# Varying an antibody Fv against a DUF7668 protein

The target is a DUF7668 domain-containing protein from *Burkholderia glumae*.

Target sequence: MTNADIKSAVSEIVSLLAREDFDALDRRGTLAAGSKESLKNFVADYLRGARRLSMPPPSTYDELDVYETPEPQRRRVDFDLWVDGERSDLTAQIYVEEAPSGTVSALLYDIRVL

Starting Fv, with each chain numbered sequentially: VH: QVQLVQSGAEVKKPGASVKVSCKASGYTFTYYAINWMRQAPGQGLEWMGWIFPFLDLTTYADKFQGRVTFTLDTSISTAYMELSRLRSDDTAVYYCARSSEEVSFGAGAYWGQGTLVTVSS VL: DVVMTQSPLSLPVTLGQPASISCRSSQSLSIFERFNLLHWYLQKPGQSPQLLIYLASKRASGVPDRFSGSGSGTDFTLKISRVEAEDVGVYYCMQTLSRPFTFGQGTKLEIK

The two are predicted to dock like this:
């Protein structure tokens, strides 16, 4: 599983979060726990009105926090989301998994305040 | 609305190069990968690779590695595919396509109109 | 490379009748034990391909509900419940699990 594969897979999830496109996250089947509505409500509570999630700078992907898991084909990425162009403590926990063929896919596990 | 508009048909001789453009509109160009496919006359579809502008990442199918180059001009929301050392079996319609939000970068949901490249002596 | 095999390659159908197209992959297309990276396209005569079904079973926006996809792992099926004249063209399955991403050979649907 290459760095480029991890970056592209994580960016697919993060870009949907940055657009607050919870419908697309749900249709993609990439939400591990809870419902689309619980995720949407959690993010809305964090944002408190006029604030919005925003796309992180591309440079954030050069220093991803990548953690090993008990499954050798799987990694966990903790990604701090951006709010109104600034890094926040709202963190997406994303699993990335490599198929035997080498393709890497991402799954949004949870969002937490850290 | 998402739209991809490609450059016009080209006729080339063996050994030459061709560069096909793909101008995107209706979305934020840098946020999505652009895939390139081709289809020889009367044949099926063949994936050539993708380029992801946001992270400056590029993937080529092994078959085309060393002959194909994907480039971008983000100021005009345009992707380019250049294929070198052309041969007659490179005659095909070439497509660019952007992924949908729901699938990986390789699943084209919005396709350009295609560009016929004819390689003949 | 993952080989995608479609059946039949030619499919003449009477208007209003159902149609079924099979797609088989040389390896499983499942990841996270929950979704399959298999998609269906229709290429109408003289047009670019259009996405019909993504992730094996999900209809793309604007696709009529007479189209449905099913299957998992290595075996997938596209069904058209009642064929209309506008359904004429070549149907392709495509996998996006393994590079290079590959298409089936195509199934040409014609009205007989």
């Amino acid at each position: 599983m290459t760095n480029a594969d991890i970056k592209s897979a994580v960016s697919e999830i993060v870009s949907l979060l940055a657009r607050e496109d919870f419908d697309a996250l749900d249709r993609r089947g990439t939400l591990a726990a809870g419902s689309k509505e619980s995720l949407k409500n959690f993010v809305a509570d964090y944002l408190r009105g006029a604030r919005r999630l925003s796309m992180p700078p591309p440079s954030t992907y050069d220093e991803l926090d990548v953690y090993e898991t008990p499954e050798p084909q799987r990694r966990r990425v903790d990604f701090d989301l951006w709010v109104d162009g600034e890094r926040s403590d709202l963190t997406a926990q994303i699993y990335v998994e490599e198929a035997p063929s080498g393709t890497v896919s991402a799954l949004l596990y949870d969002i937490r305040v850290l | 609305q998402v739209q991809l508009v490609q450059s016009g048909a080209e006729v080339k001789k063996p050994g030459a190069s061709v560069k096909v453009s793909c101008k995107a509109s209706g979305y934020t160009f840098t946020y999505y990968a652009i895939n390139w496919m081709r289809q020889a006359p009367g044949q099926g579809l063949e994936w050539m690779g993708w380029i992801f502008p946001f992270l400056d990442l590029t993937t080529y199918a092994d078959k085309f590695q060393g002959r194909v180059t994907f480039t971008l001009d983000t100021s005009i929301s345009t992707a380019y595919m250049e294929l070198s050392r052309l041969r007659s079996d490179d005659t095909a319609v070439y497509y660019c396509a952007r992924s949908s939000e729901e699938v990986s970068f390789g699943a084209g949901a919005y396709w350009g109109q295609g560009t016929l490249v004819t390689v003949s002596s | 490379d993952v080989v995608m095999t479609q059946s039949p390659l030619s499919l003449p159908v009477t208007l209003g009748q159902p149609a079924s197209i099979s797609c088989r992959s040389s390896q499983s297309l499942s990841i996270f034990e929950r979704f399959n990276l298999l998609h269906w396209y229709l290429q109408k005569p003289g047009q670019s391909p259009q996405l019909l079904i993504y992730l094996a079973s999900k209809r793309a926006s604007g696709v009529p509900d007479r189209f449905s996809g099913s299957g998992s792992g290595t075996d997938f099926t596209l069904k058209i419940s009642r064929v209309e004249a506008e359904d004429v063209g070549v149907y392709y399955c495509m996998q996006t699990l393994s590079r290079p991403f590959t298409f089936g050979q195509g199934t040409k649907l014609e009205i007989k």

All structures and outcomes here are computed predictions, and none has been checked by experiment.

## VL I31Y + VL T96S

VL I31 rests against target S105, and VL T96 grazes target T103. What happens to binding when they become tyrosine and serine?

Predicted binding deteriorates sharply, and no reliable bound structure emerges. Tyrosine may be too bulky here, but either change could be responsible.

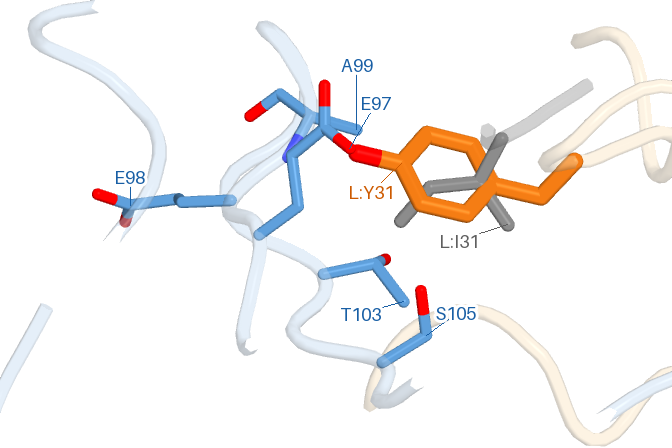
VL I31Y near target E97, A99, T103 and S105, with the old side chain gray, the new one orange and target residues blue. These views use one predicted model apiece and draw its polar contacts as dashes; the text goes by what most predictions agree on, which may be fewer bonds.

## VL I31N

Here only the isoleucine against target S105 changes. Would ordering VL I31N give you a better binder than the starting design?

No, the prediction is a worse binder, with an uncertain position on the target. Asparagine is close to isoleucine in size, so losing nonpolar surface is a plausible cause.

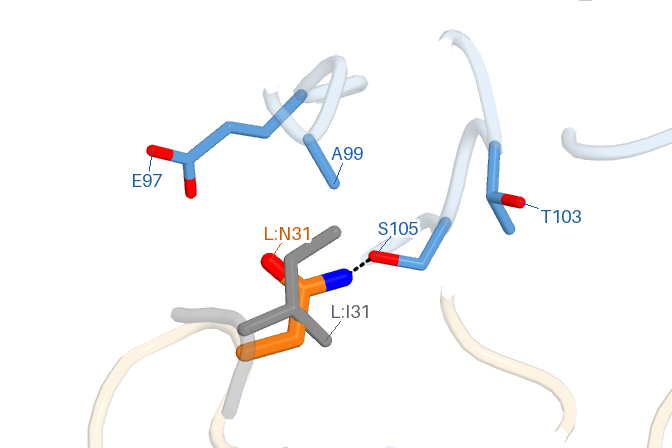
VL I31N beside target E97, A99, T103 and S105.

## VL Y54P

VL Y54, a framework residue, only brushes target R27. Does proline here impair binding?

Yes, modelled binding is impaired, and the new contacts cannot be trusted. Proline removes the aromatic ring and restricts the backbone, which could disturb the adjoining CDR-L2 loop.

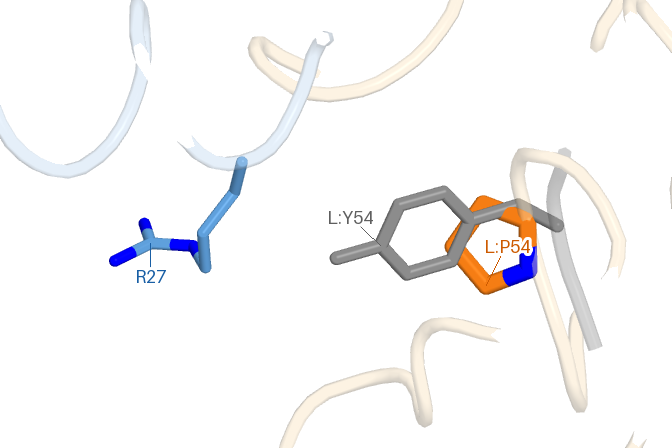
VL Y54P beside target R27.

## VH E102D

In CDR-H3, VH E102 lies against target R27 and R28 and forms a salt bridge with R27. How does a shorter acid affect recognition?

Predicted recognition suffers badly, leaving no dependable binding arrangement. Aspartate keeps the charge but is one carbon shorter, which suggests that reach matters along this target helix.

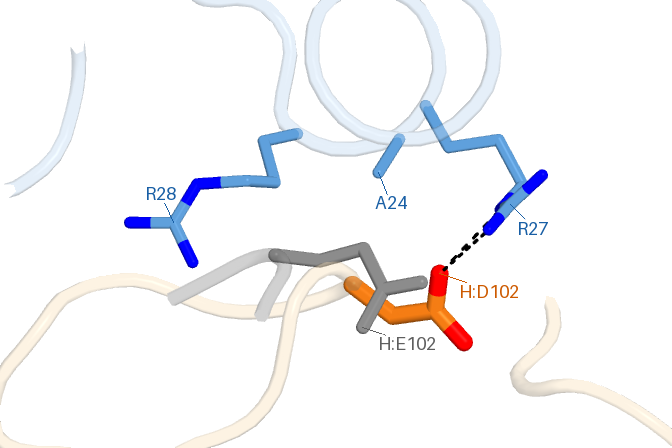
VH E102D near target A24, R27 and R28.

## VL F32L + VL L37S

VL F32 covers a strand surface made of target Y95, E97, S105, A106 and L107, while VL L37 skims target T103 and S105. Is a design with both replaced a poorer binder than the best design so far?

Yes, it is predicted to be far poorer, and its placement is unclear. Leucine probably cannot cover what the flat ring does, though serine might also undermine the loop.

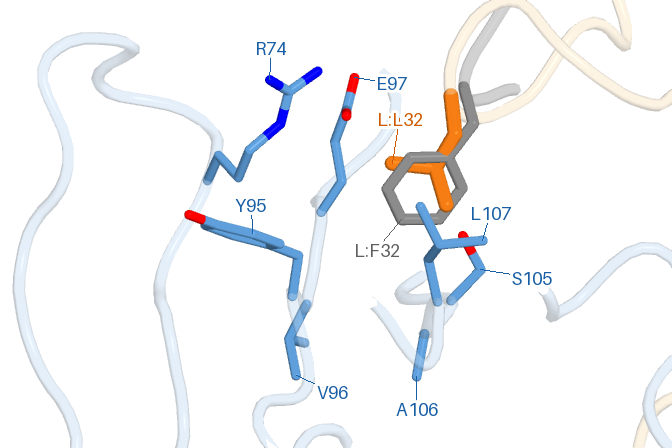
VL F32L among target Y95, E97, S105, A106 and L107.

## VL F35I

VL F35, in CDR-L1, makes only glancing contact with target G29. What happens to binding when the binder carries isoleucine instead?

Predicted binding improves greatly, and this becomes the best design so far. VL I35 settles against target G29, and VL R34 gains a hydrogen bond to that glycine's backbone, although VL S98 loses a backbone hydrogen bond with target T103. Glycine leaves its backbone accessible, and a smaller nonpolar side chain may let the loop approach it.

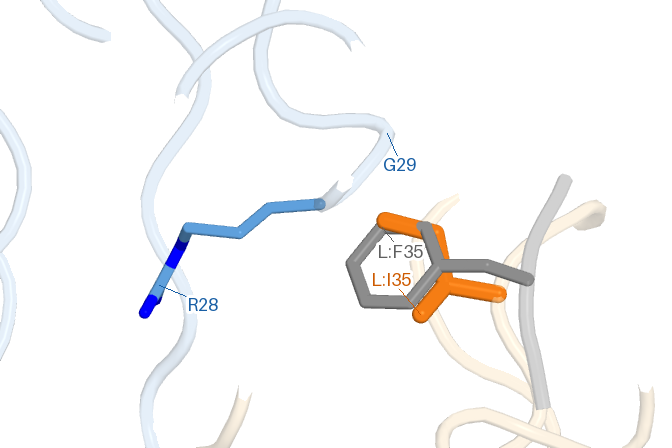
VL F35I beside target R28 and G29.

## VL I31D

With VL F35I carried forward, VL I31 still leans on target S105. Would ordering VL I31D give you a better binder than you have now?

No, it is expected to bind less well, even though the aspartate hydrogen-bonds to target S105. That bond may not repay the lost nonpolar packing and the cost of stripping water from a charge.

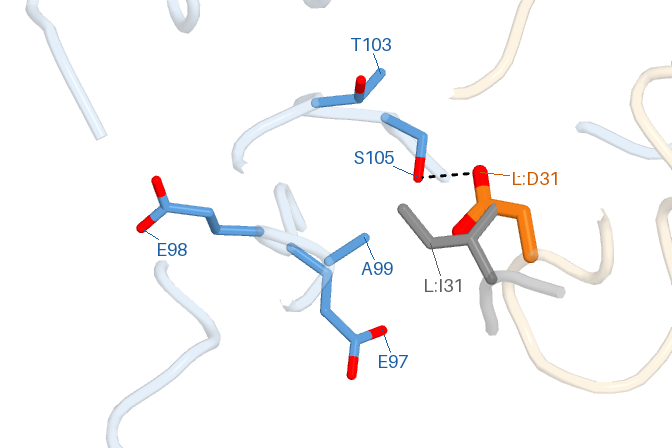
VL I31D near target E97, E98, T103 and S105.

## VH Y32E

VH Y32, in CDR-H1, touches target R19 only lightly in the best design so far. Does offering that arginine a glutamate impair binding?

Yes, computed binding is severely impaired, and no clear complex is predicted. So light a contact does not explain the loss; perhaps the ring supports the surrounding loops.

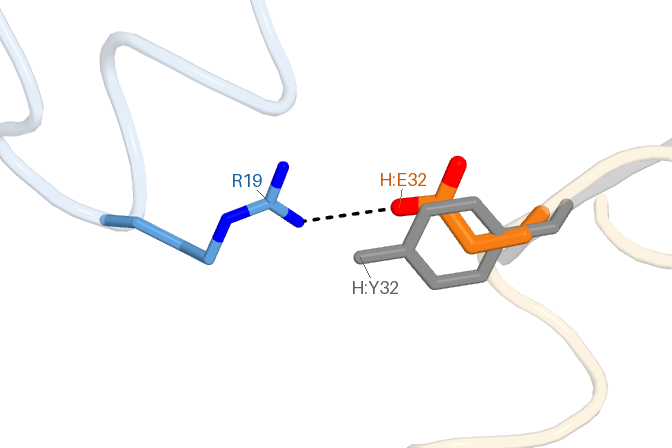
VH Y32E beside target R19.

## VH F54L

VH F54, in CDR-H2, nestles against target M55, P58 and Y61. How well does the binder recognise the target with leucine there?

Recognition is predicted to suffer. Leucine keeps target M55 but loses P58 and Y61, suggesting that it takes a broad ring to span this hydrophobic patch.

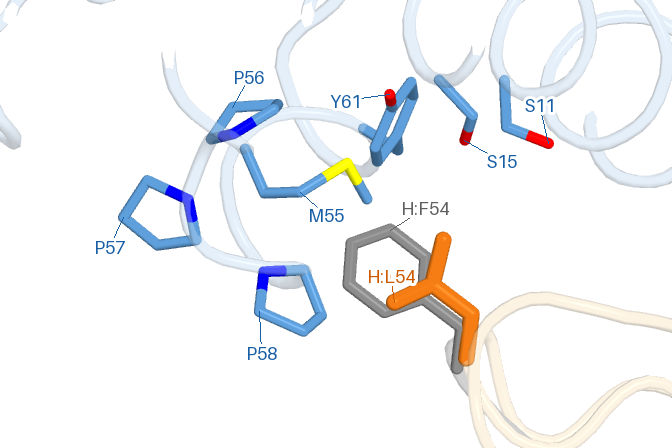
VH F54L facing target M55, P58 and Y61.

## VH W50Q

VH W50, at the base of CDR-H2, just reaches target S8. Is the glutamine design a poorer binder than the best design so far?

Yes, its predicted binding is much poorer. Glutamine holds no lasting target contact, and VH L55 slips off target P58, although VL S98 regains its backbone hydrogen bond with target T103. The tryptophan probably props up the residues that meet the target.

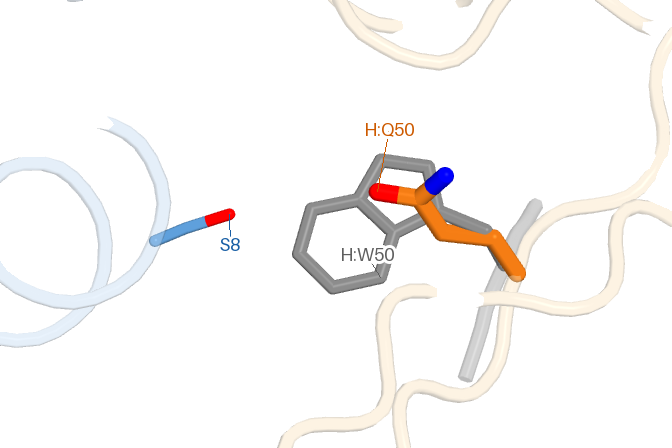
VH W50Q near target S8.

## VL L97Y

VL L97, in CDR-L3, sits against target A99 and has backbone hydrogen bonding with target T103. What does tyrosine here do to binding?

Modelled binding improves, and VL L97Y joins VL F35I in the best design so far. Tyrosine retains contact with both target residues and also reaches target P100. Aromatic rings stack well on proline, a likely source of the gain.

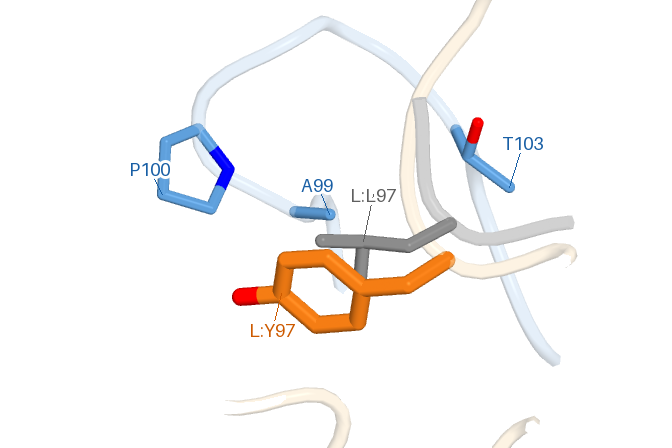
VL L97Y beside target A99, P100 and T103.

## VL F32Y + VL R99L

VL F32 now meets target R74 and V96 as well as its earlier partners, and VL R99 forms a salt bridge with target D5. Would ordering this pair of changes get you a better binder?

No, a far worse one is predicted, without a trustworthy bound structure. Leucine cannot make the salt bridge, and tyrosine's hydroxyl may crowd the strands. Their shares of the loss are unknown.

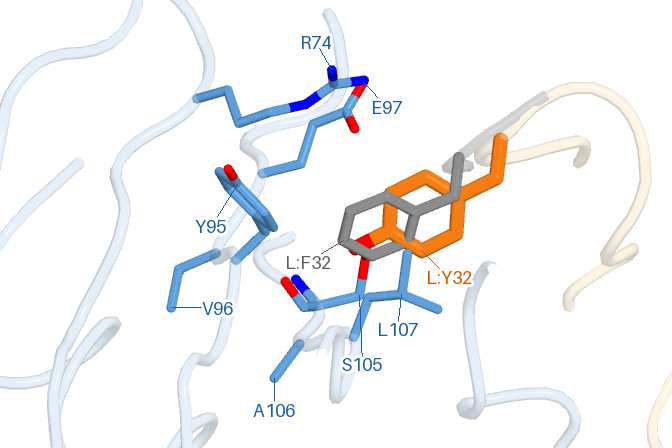
VL F32Y among target R74, Y95, V96, E97 and L107.

## VH V103I

VH V103, in CDR-H3, makes a backbone hydrogen bond with target R28. Does lengthening it to isoleucine impair binding?

No, predicted binding stays about the same, and the change is not kept. The hydrogen bond persists, presumably because it does not depend on this side chain.

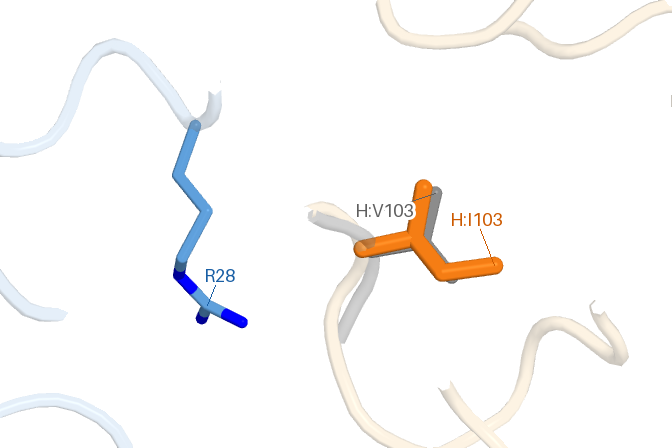
VH V103I beside target R28.

## VH E102R + VH S104T

VH E102 pairs with target R27, while VH S104 brushes target E12 and R28. How does recognition respond to changing both?

Computed recognition suffers heavily, and the binder's placement becomes doubtful. Arginine would face a like charge at target R27, the likelier cause, though threonine may contribute.

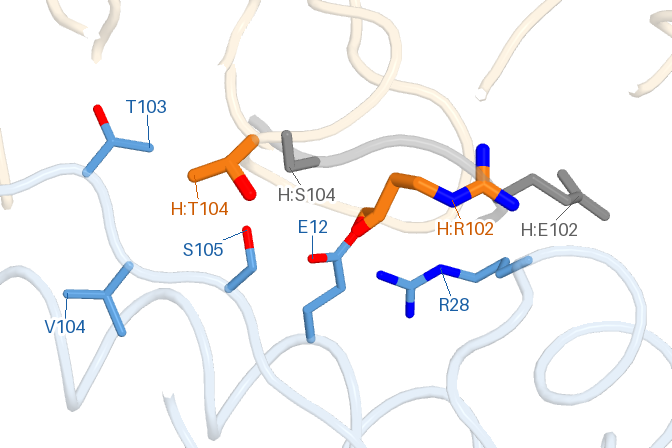
VH E102R + VH S104T, with the old binder laid onto the new pose, and target E12, R28, T103, V104 and S105.

## VH S104G

This design changes only the serine that skirts target E12 and R28. Is it a poorer binder than the best design so far?

No, it is modelled as roughly equivalent, and serine stays. Glycine keeps the same faint contacts. VH E102 loses its salt bridge with target R27 and VH V103 its bond with target R28, but VH E101 gains a salt bridge with target R19 and VL R99 a backbone hydrogen bond with target S101. These shifts may cancel out.

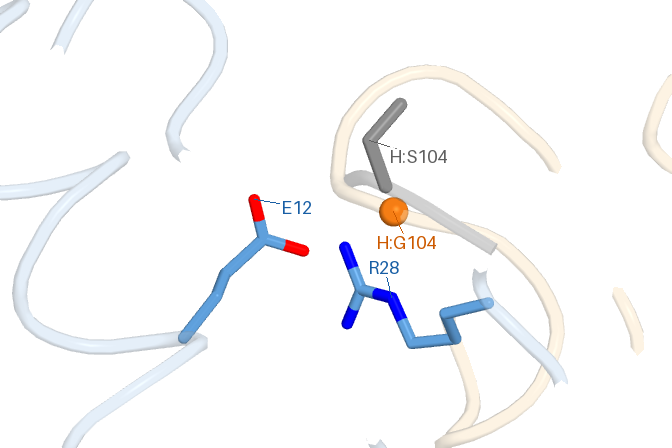
VH S104G near target E12 and R28.

## VH F52Y + VL I35L

VH F52 lightly touches target S11, and VL I35 rests on target G29. What happens to binding when they become tyrosine and leucine?

Binding is predicted to improve, and both changes are kept. VH Y52 presses against target S11 and hydrogen-bonds to it, while VL L35 preserves the contact with target G29. The added hydroxyl is a plausible explanation, but neither change is tested alone.

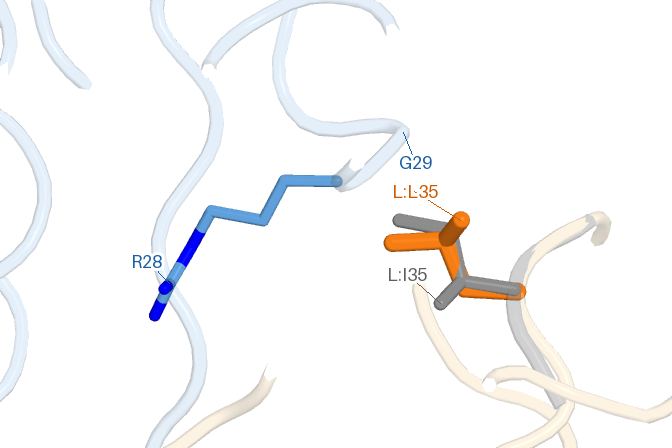
VL I35L beside target R28 and G29.

## The resulting design

The best design overall carries VH F52Y + VL F35L + VL L97Y relative to the start. Its predicted binding is far better, and its interface is modelled with confidence.

Final sequences: VH: QVQLVQSGAEVKKPGASVKVSCKASGYTFTYYAINWMRQAPGQGLEWMGWIYPFLDLTTYADKFQGRVTFTLDTSISTAYMELSRLRSDDTAVYYCARSSEEVSFGAGAYWGQGTLVTVSS VL: DVVMTQSPLSLPVTLGQPASISCRSSQSLSIFERLNLLHWYLQKPGQSPQLLIYLASKRASGVPDRFSGSGSGTDFTLKISRVEAEDVGVYYCMQTYSRPFTFGQGTKLEIK

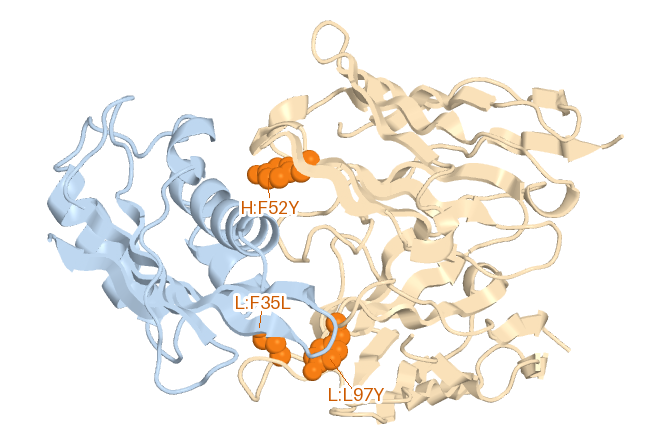
The final complex, with the target pale blue, the binder pale orange and side chains that differ from the start as orange spheres.

## What this target wants from a binder

The predictions favor aromatic rings on broad surfaces: VH F54 on target M55, P58 and Y61, VL Y97 on target A99 and P100, and probably VL F32 across the strands, though it is only varied alongside other changes. They favor aliphatic side chains elsewhere in CDR-L1, with isoleucine at VL 31 and isoleucine or leucine at VL 35, beside target G29.

On the target's helices, the favored design pairs VH E102 with target R27, VL R99 with target D5 and VH Y52 with target S11. Only the glutamate has the support of a single change.

The predictions argue against shortening that glutamate or, probably, reversing its charge, against asparagine or aspartate at VL 31, and against proline at VL 54. They also favor keeping the rings of VH Y32 and VH W50, where even a light touch on the target goes with a heavy predicted cost for replacement.